The site on this target, a DUF4312 family protein from Clostridiaceae, is a largely hydrophobic surface where helix meets strand, interrupted by a few charged and polar side chains. A binder has to cover the nonpolar part without stranding the polar groups. Here the binder is a nanobody, numbered sequentially along its chain rather than by an antibody scheme. All structures and binding effects are computed estimates that only experiment could confirm.

Target sequence: MNEELLKEKTLSLTISSEGKTMEELYNSILLKLRKEVYAKAGGYLIQMVPLSFVVKDYHTEEKIEKFLLLFLPKKRVKYFLTAEITVKVKILNSIR

Starting nanobody: QVQLAESGGGLVQAGGSLRLSCAASGRTSSIFLMGWFRQAPGKERDFVAGIFWSGSFTYYADSVKGRFTITRDNYKNTLYLQMDSLKPEDTAVYYCKGWDLGSLAPPFSSVWGQGTLVTVSS

Computed backbone of the complex, before any changes:
């Protein structure tokens, strides 16, 4: 197949993200990954397939909220993930 | 364009075990992450367990750690949740969720299954 305007690239990206829940963390990783790929693709992205996912760092932080009138213990957890993600992309180059 | 279908729910006594399945169909090659969530009556939907597609990284909610095991069979395109030492507080509708890198532009990058009910009696 001769597709002069269609390119395939393999990109490795380090993505760091956070969220108040694991769902938010996953959503944020996906959004950041897409944003980074668009920035580096140099064309119109038509396909993205994951090749690898390597965790570089994972941790949580806890926060204690203060209450002036009530003595209610309140624990908030925030999740952090840094991963090296490799994707294969198909890009259409003629779109400005 | 990816569909998820859960199965394996049912009624079980406390201390018992169940294995949930989530069959993925359609264009599954671009699925990035998969996970299990649950919603008890009158409660918010809670994360249970997650697995990244190509790594060995799994994560469990504290309430199920040591009792539940998430696995993925890439040959069958199926996600599993082995639930052991079940407690009445595990009673909920269990949902499978997938994040698909090849789907439509945000925010519709993920898909939910329809859910399977797990009831744990004392």
């Amino acid at each position: 197949m001769n597709e002069e305007l269609l390119k395939e690239k393999t990109l490795s990206l380090t993505i760091s993200s956070e969220g108040k829940t694991m769902e938010e963390l996953y959503n944020s990783i996906l959004l950041k990954l897409r944003k980074e790929v668009y920035a580096k693709a140099g064309g119109y992205l038509i396909q993205m397939v994951p090749l690898s996912f390597v965790v570089k760092d994972y941790h949580t932080e806890e926060k204690i909220e203060k209450f002036l009138l009530l003595f209610l213990p309140k624990k908030r957890v925030k999740y952090f993930l840094t991963a090296e993600i490799t994707v294969k992309v198909k890009i259409l180059n003629s779109i400005r | 364009q990816v569909q998820l279908a859960e199965s394996g729910g049912g009624l079980v006594q406390a201390g018992g075990s169940l294995r949930l399945s989530c069959a993925a169909s359609g264009r599954t090659s671009s699925i990035f992450l998969m996970g299990w969530f649950r919603q008890a009556p009158g409660k918010e939907r809670d994360f249970v367990a997650g697995i990244f597609w190509s790594g060995s990284f799994t994560y469990y909610a504290d309430s199920v750690k040591g009792r539940f095991t998430i696995t993925r069979d890439n040959y069958k395109n199926t996600l599993y949740l082995q639930m052991d030492s079940l407690k009445p507080e595990d009673t909920a509708v269990y949902y499978c969720k997938g994040w698909d890198l090849g789907s439509l532009a945000p925010p519709f990058s993920s898909v939910w299954g329809q859910g399977t009910l797990v009831t744990v009696s004392s």

At the start, the binder's CDR2 lies mainly against the target's strands, CDR3 mainly along the helix, and CDR1 between them. Edits always refer to the binder, and each variant is built on the running best and compared with it.

## Variant 1: S29W

S29W is evaluated for its effect on binding, and the predicted call is neutral. In CDR1, serine only grazes the target's V49 and P50, while tryptophan rests against Q47 and V49. The extra surface brings no evident benefit, and the starting design remains the running best.

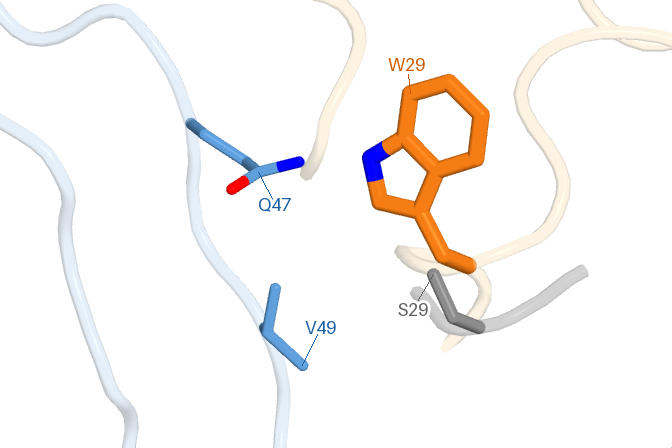
S29W beside target Q47 and V49, with the old side chain in gray, the new one in orange and target residues in blue. These views use one predicted model apiece and draw its polar contacts as dashes; the text counts only contacts that most of the models share.

## Variant 2: S29T and L101K

As a result of S29T and L101K, predicted affinity is lost. The variant has no reliable pose. In CDR3, L101 sits among the target's L30, L33, M48 and P50, where a lysine charge would be costly to bury. That is a likelier cause than the modest change at 29, though the two are not separated.

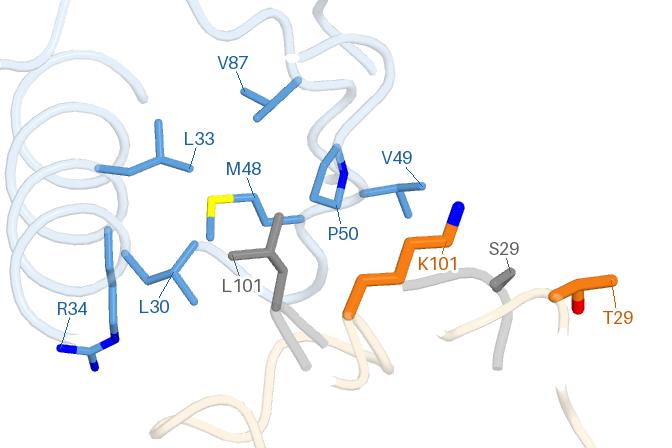
L101K and S29T with target L30, L33, R34, M48, V49, P50 and V87.

## Variant 3: L104R

The computed binding verdict on L104R is an improvement. This CDR3 position keeps its backbone hydrogen bond to the target's R34. Arginine also packs against Y44 and hydrogen-bonds to Y38 and the backbone of L45, so its length and polar tip plausibly extend the interface. L104R is carried forward.

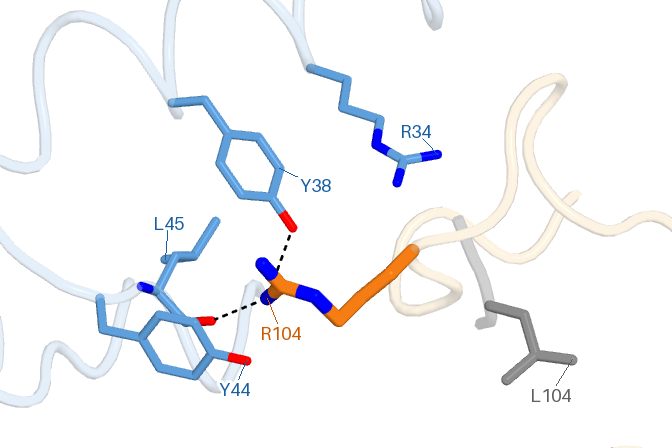
L104R with target R34, Y38, Y44 and L45.

## Variant 4: G55A and L101F

Modeling suggests that with G55A and L101F the binder loses affinity, and both are dropped. No dependable pose emerges. Phenylalanine may be too bulky for leucine's place among the target's L30, L33 and M48. G55 in CDR2 has no steady contact, but alanine could still strain the loop.

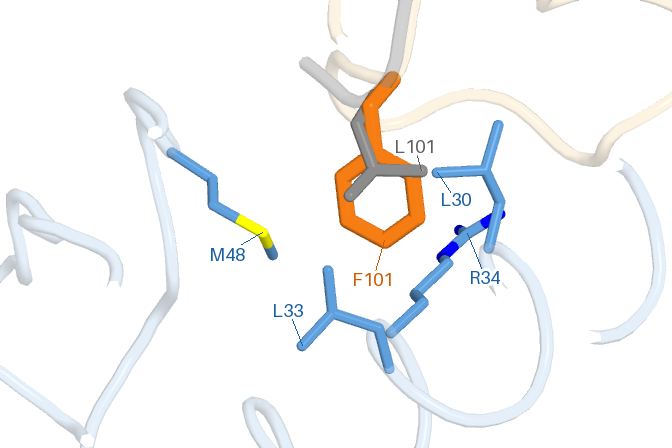
L101F with target L30, L33, R34 and M48.

## Variant 5: S29F and R104L

For S29F with R104L, the predicted call is unfavorable. F29 lies against the target's Q47, while L104 gives up arginine's hydrogen bonds and only brushes Y38. The binder's F57 and F108 also lose packing. Undoing the earlier gain at 104 could account for the result, and the running best keeps R104.

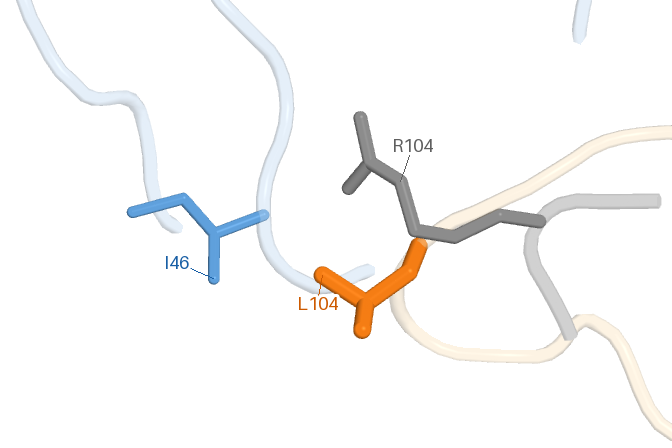
R104L near target I46, with the old binder laid onto the new pose.

## Variant 6: F32L and K97R

With F32L and K97R, predicted affinity is gained. In CDR1, F32 touches the target's L30, L33, M48, V49, P50 and V87, whereas leucine settles on a smaller patch of L30, P50 and F53. At the base of CDR3, arginine preserves lysine's salt bridge to the target's E23 and adds packing against it. Either edit could be responsible, and both are carried forward.

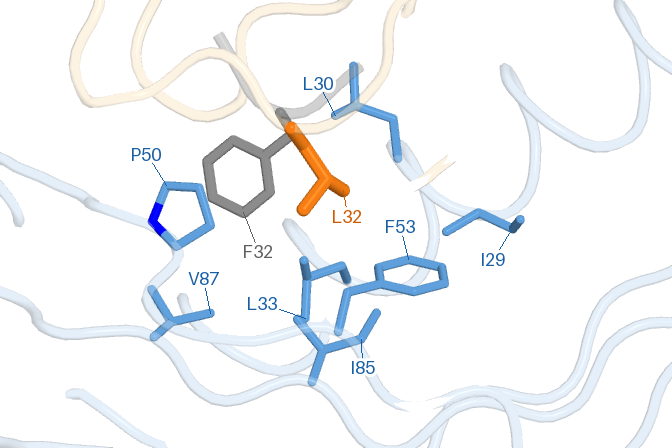
F32L with target I29, L30, L33, P50, F53, I85 and V87.

## Variant 7: W53Y and R104Q

Computed binding worsens with W53Y and R104Q, and neither is kept. In CDR2, tryptophan spans the target's strand from P50 to F53. Tyrosine gains a hydrogen bond to the P50 backbone but no longer reaches F53. Q104 loses the backbone bond to R34 and merely skims I46. The new bond apparently does not offset these losses.

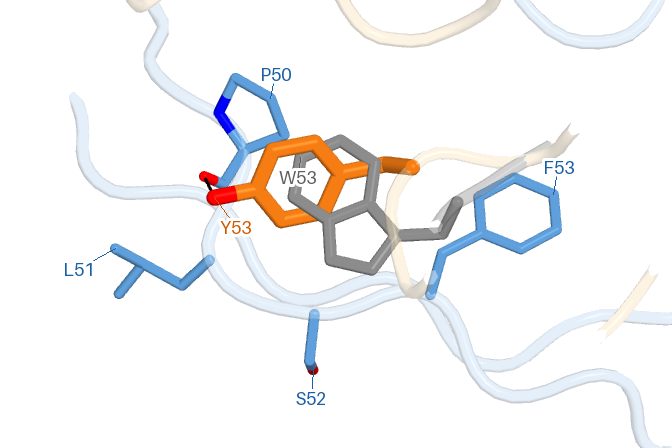
W53Y with target P50, L51, S52 and F53.

## Variant 8: L32F

Modeling suggests that upon L32F the binder loses a great deal of affinity. Leucine's fit against the target's L30, P50 and F53 gives way to an uncertain pose. This single reversal supports keeping L32. Because earlier designs accommodate F32 alongside K97, the ring's cost probably depends on the rest of the binder.

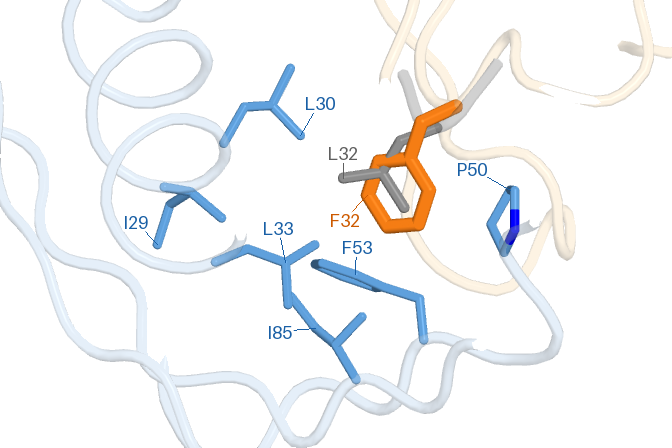
L32F with target I29, L30, L33, P50, F53 and I85.

## Variant 9: L33W

For L33W, the predicted call is strongly unfavorable, and leucine stays. The binder's L33, in CDR1, packs against the target's Y26 and F53. With tryptophan there is no convincing pose, which suggests that the space beside these rings cannot take an indole.

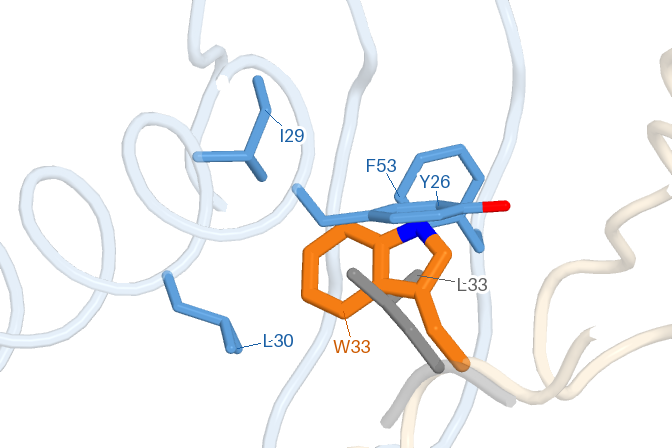
L33W with target Y26, I29, L30 and F53.

## Variant 10: S30V and F57K

As a result of S30V and F57K, predicted affinity falls sharply, and both are discarded. The pose becomes unreliable. S30 in CDR1 has only glancing contact with the target's M48 and P50, whereas F57 in CDR2 covers V55 and Y58. Trading that ring for a charge is the more plausible cause, but it is not tested alone.

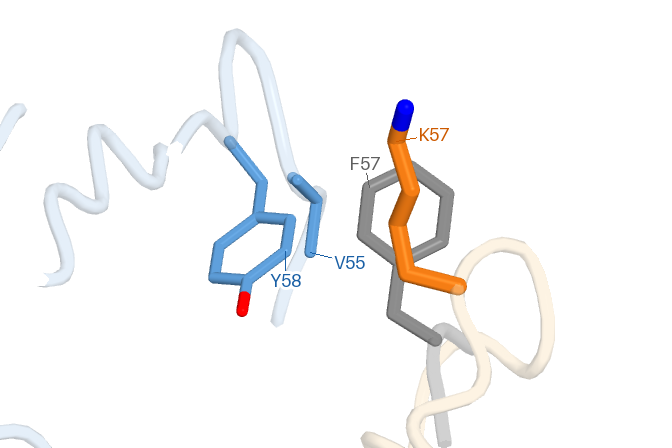
F57K with target V55 and Y58.

## Variant 11: T58P and R104L

The computed verdict on T58P with R104L is a large improvement. Neither threonine nor proline at CDR2 position 58 holds a steady contact, and L104 trades the backbone bond to the target's R34 for light contact with R34 and Y38. Nearby, the binder's F57 gains packing on target L81 and its Y59 hydrogen-bonds to target Y58, though W53 and Y59 each lose some packing.

The edited residues' own contacts do not explain the gain. Proline may favorably restrain CDR2, but it is not isolated. Both edits are carried forward, returning 104 to its original leucine.

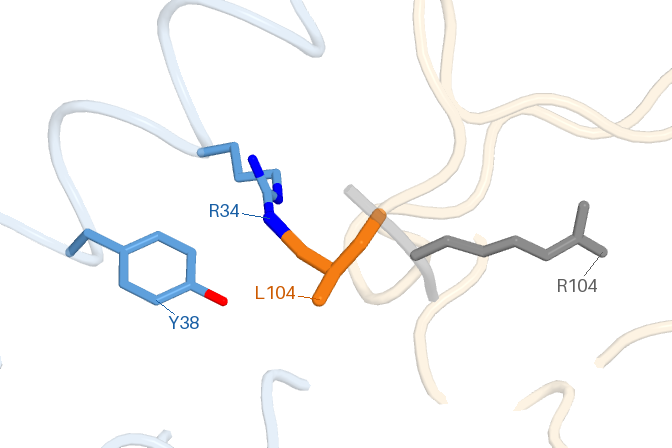
R104L with target R34 and Y38.

## Variant 12: L101G

Modeling suggests that L101G costs the binder much of its affinity. Leucine here contacts the target's L30, L33, R34, M48, P50 and V87, and glycine leaves no well-defined pose. Removing the side chain likely empties this pocket and loosens CDR3. L101 stays.

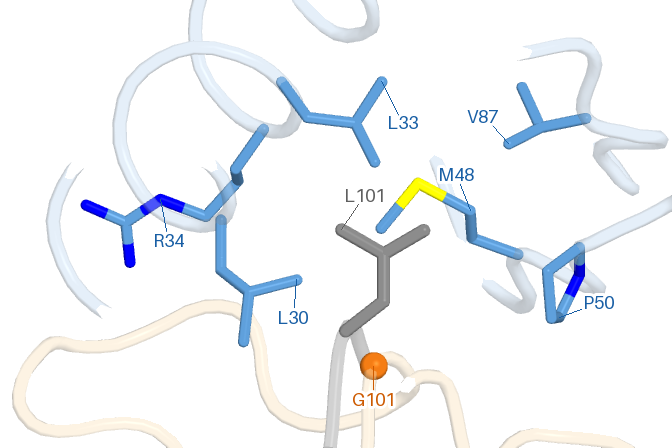
L101G with target L30, L33, R34, M48, P50 and V87.

## Variant 13: F52I and S103G

For F52I with S103G, the predicted call is favorable. In CDR2, isoleucine keeps phenylalanine's contact with the target's F53 but releases Y26, and the binder's L32 and L33 now pack on F53 too. In CDR3, glycine forms a backbone hydrogen bond to R34, which serine only grazes in the running best. Although CDR2 loses hydrogen bonds from S56 and Y59, smaller residues may let the loops seat better. The pair is carried forward.

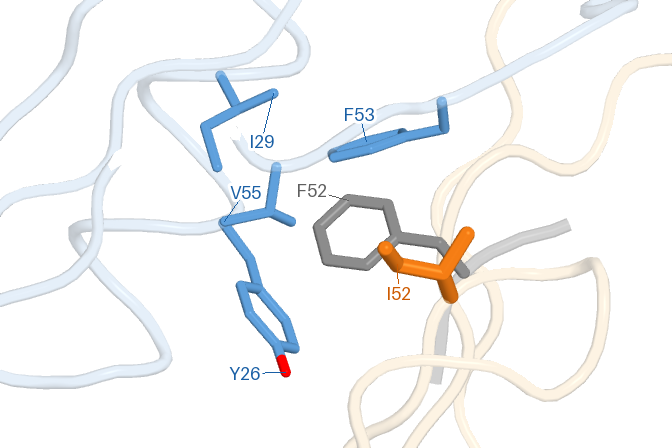
F52I with target Y26, I29, F53 and V55.

## Variant 14: L104D and P106I

With L104D and P106I, predicted affinity is neither gained nor lost. Where leucine hardly meets the target's R34, aspartate packs against Y38, Y44 and L45 and makes backbone-mediated hydrogen bonds with Y38 and L45. Further along CDR3, I106 gives up proline's packing on target L31, and the binder's L101 loses R34 and V87 while gaining P50. The changes may cancel, and the running best stands.

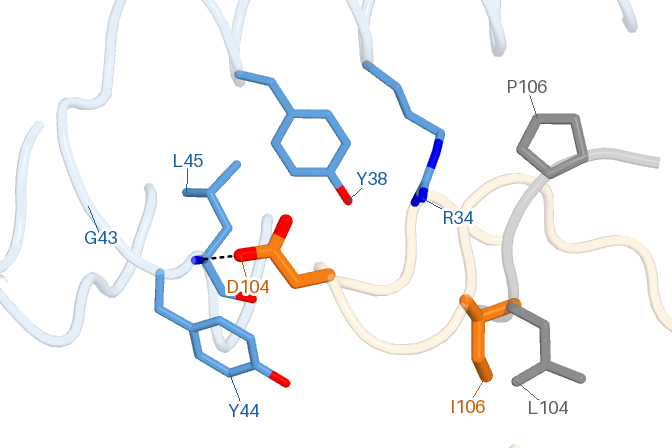
L104D and P106I with target R34, Y38, G43, Y44 and L45, the old binder laid onto the new pose.

## Variant 15: L33P and S109V

Computed binding is much worse with L33P and S109V, and neither is kept. P33 still touches the target's Y26 but exchanges F53 for L30, while V109 in CDR3 loses serine's faint contact with L30. The binder's S29, L32 and F47 lose packing as Y59 and F108 gain some. Proline, lacking a backbone NH, may distort the end of CDR1, though valine could contribute.

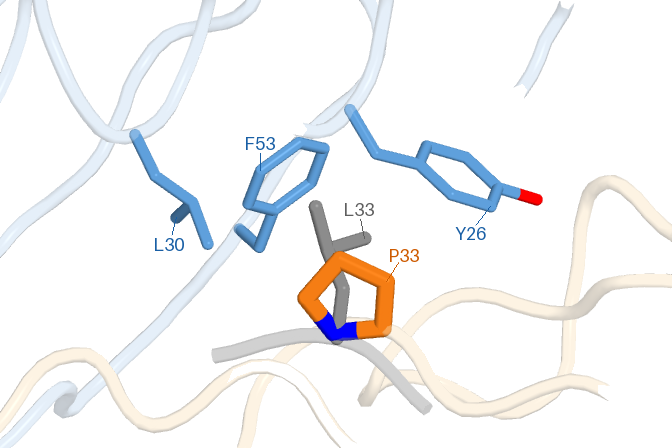
L33P with target Y26, L30 and F53.

## Variant 16: L101Q and G103W

Modeling suggests a steep loss of affinity upon L101Q and G103W, so both are dropped. No trustworthy pose remains. Glutamine brings a polar amide to the pocket lined by the target's L30, L33, M48 and V87. Tryptophan adds bulk where the backbones of 101 and 103 both hydrogen-bond to R34. Either could unseat CDR3.

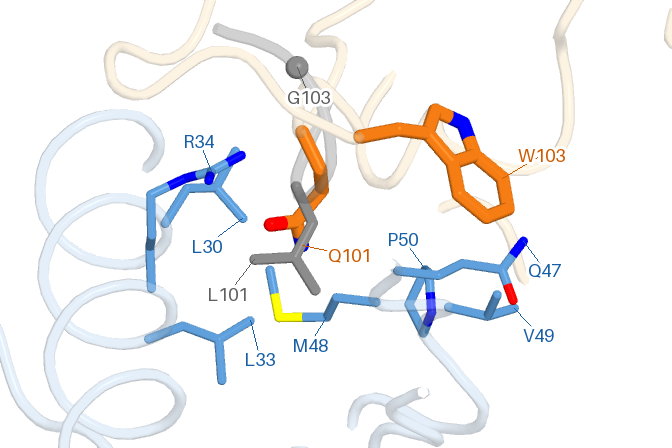
L101Q and G103W with target L30, L33, R34, Q47, M48, V49 and P50.

## Variant 17: I31A and R97M

For I31A with R97M, the predicted call is strongly unfavorable. CDR1 position 31 touches the target's P50 only lightly with either side chain. Methionine replaces R97's salt bridge to E23 and hydrogen bond to N27 with packing on Y26. The pose shifts, and the binder's L32 leaves target L30 and L33. Loss of a polar anchor is a reasonable inference, and neither edit is retained.

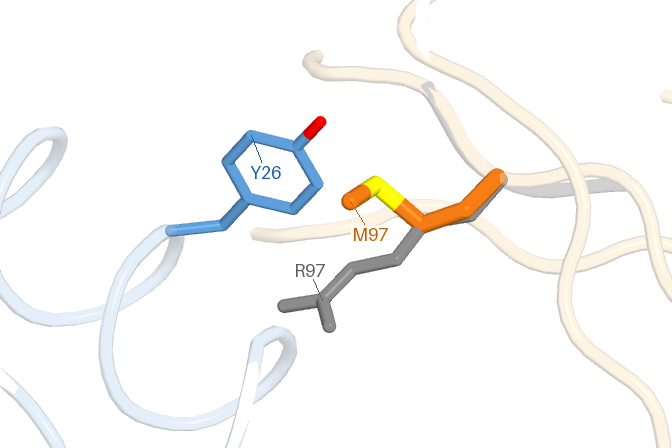
R97M with target Y26, the old binder laid onto the new pose.

## Variant 18: Y59L and R97E

As a result of Y59L and R97E, predicted affinity is lost, and both are discarded. In CDR2, L59 keeps tyrosine's contact with the target's Y58 but loses M22. E97 places a negative charge beside the target's E23, where repulsion is expected. The decline is milder than with methionine, but the different accompanying edits prevent a direct comparison.

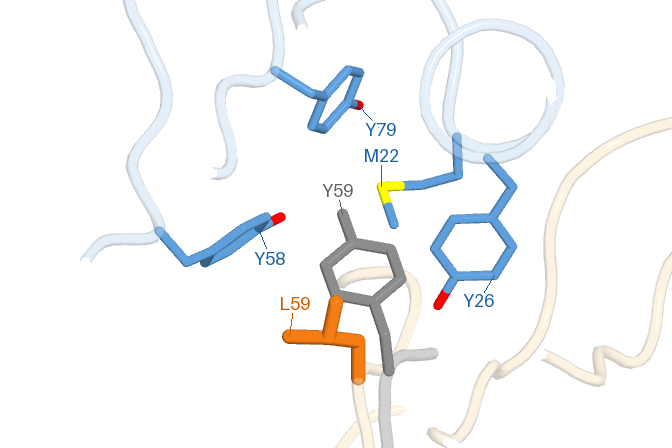
Y59L with target M22, Y26, Y58 and Y79.

## Variant 19: W99Y

The computed verdict on W99Y is much weaker binding. In CDR3, tryptophan packs on the target's Y26 and L30 and hydrogen-bonds to N27. Tyrosine yields no credible pose, perhaps because its smaller ring and differently placed donor cannot do both jobs. W99 stays.

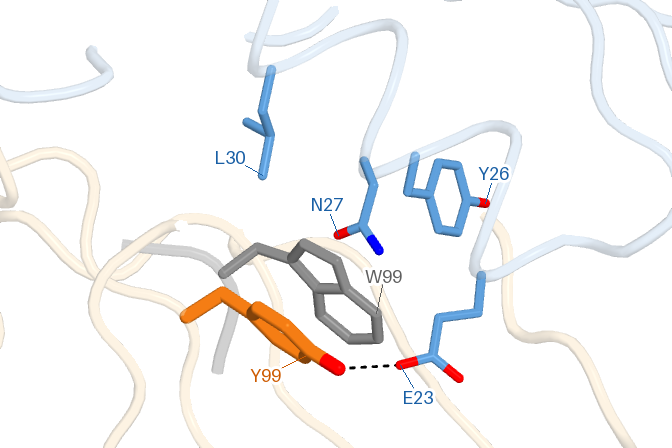
W99Y with target E23, Y26, N27 and L30.

## What this target wants

The overall best is variant 13, which differs from the start by F32L, F52I, T58P, K97R and S103G. It is predicted to bind far better than the starting design, with a confidently modeled interface.

Final nanobody: QVQLAESGGGLVQAGGSLRLSCAASGRTSSILLMGWFRQAPGKERDFVAGIIWSGSFPYYADSVKGRFTITRDNYKNTLYLQMDSLKPEDTAVYYCRGWDLGGLAPPFSSVWGQGTLVTVSS

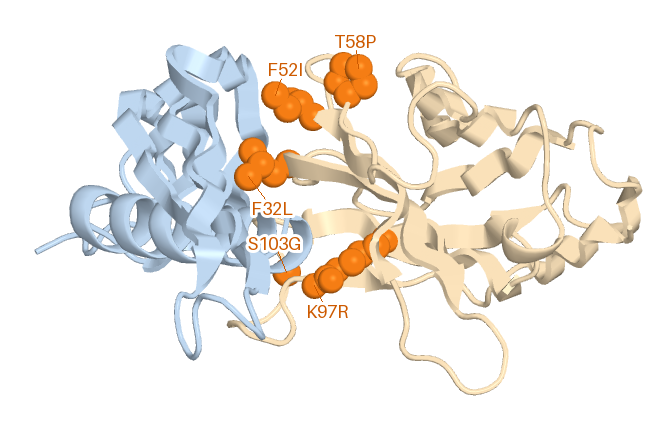
The whole final complex, with the target in pale blue, the binder in pale orange and side chains that differ from the start as orange spheres.

The predictions favor a nonpolar core of moderate size. Binder L101 fills the pocket at target L30, L33, M48 and V87, and every variant replacing it fares worse. Binder L32, L33 and I52 gather around target F53, and larger aromatics at 32 or 33 are disfavored in the improved binder.

Rings are favored around that core: W99 on target Y26 and L30, W53 on P50 and L51, F57 on V55, Y58 and L81, and Y59 on M22 and Y58. Of these, only W99 is tested alone. Framework F37 and F47, never edited, cover target E23, M22 and Y26.

For polar anchors, the predictions favor a positive side chain at 97 facing target E23, hydrogen bonds from R97 and W99 to N27, and a CDR3 backbone close to R34. P58 and G103 may help through loop shape, though each arrives with another edit. Extra bulk at 29 shows no benefit, and the preference at 104 depends on context. The changes to avoid are those that empty, crowd or add polarity to the hydrophobic core, or leave E23 without a positive partner.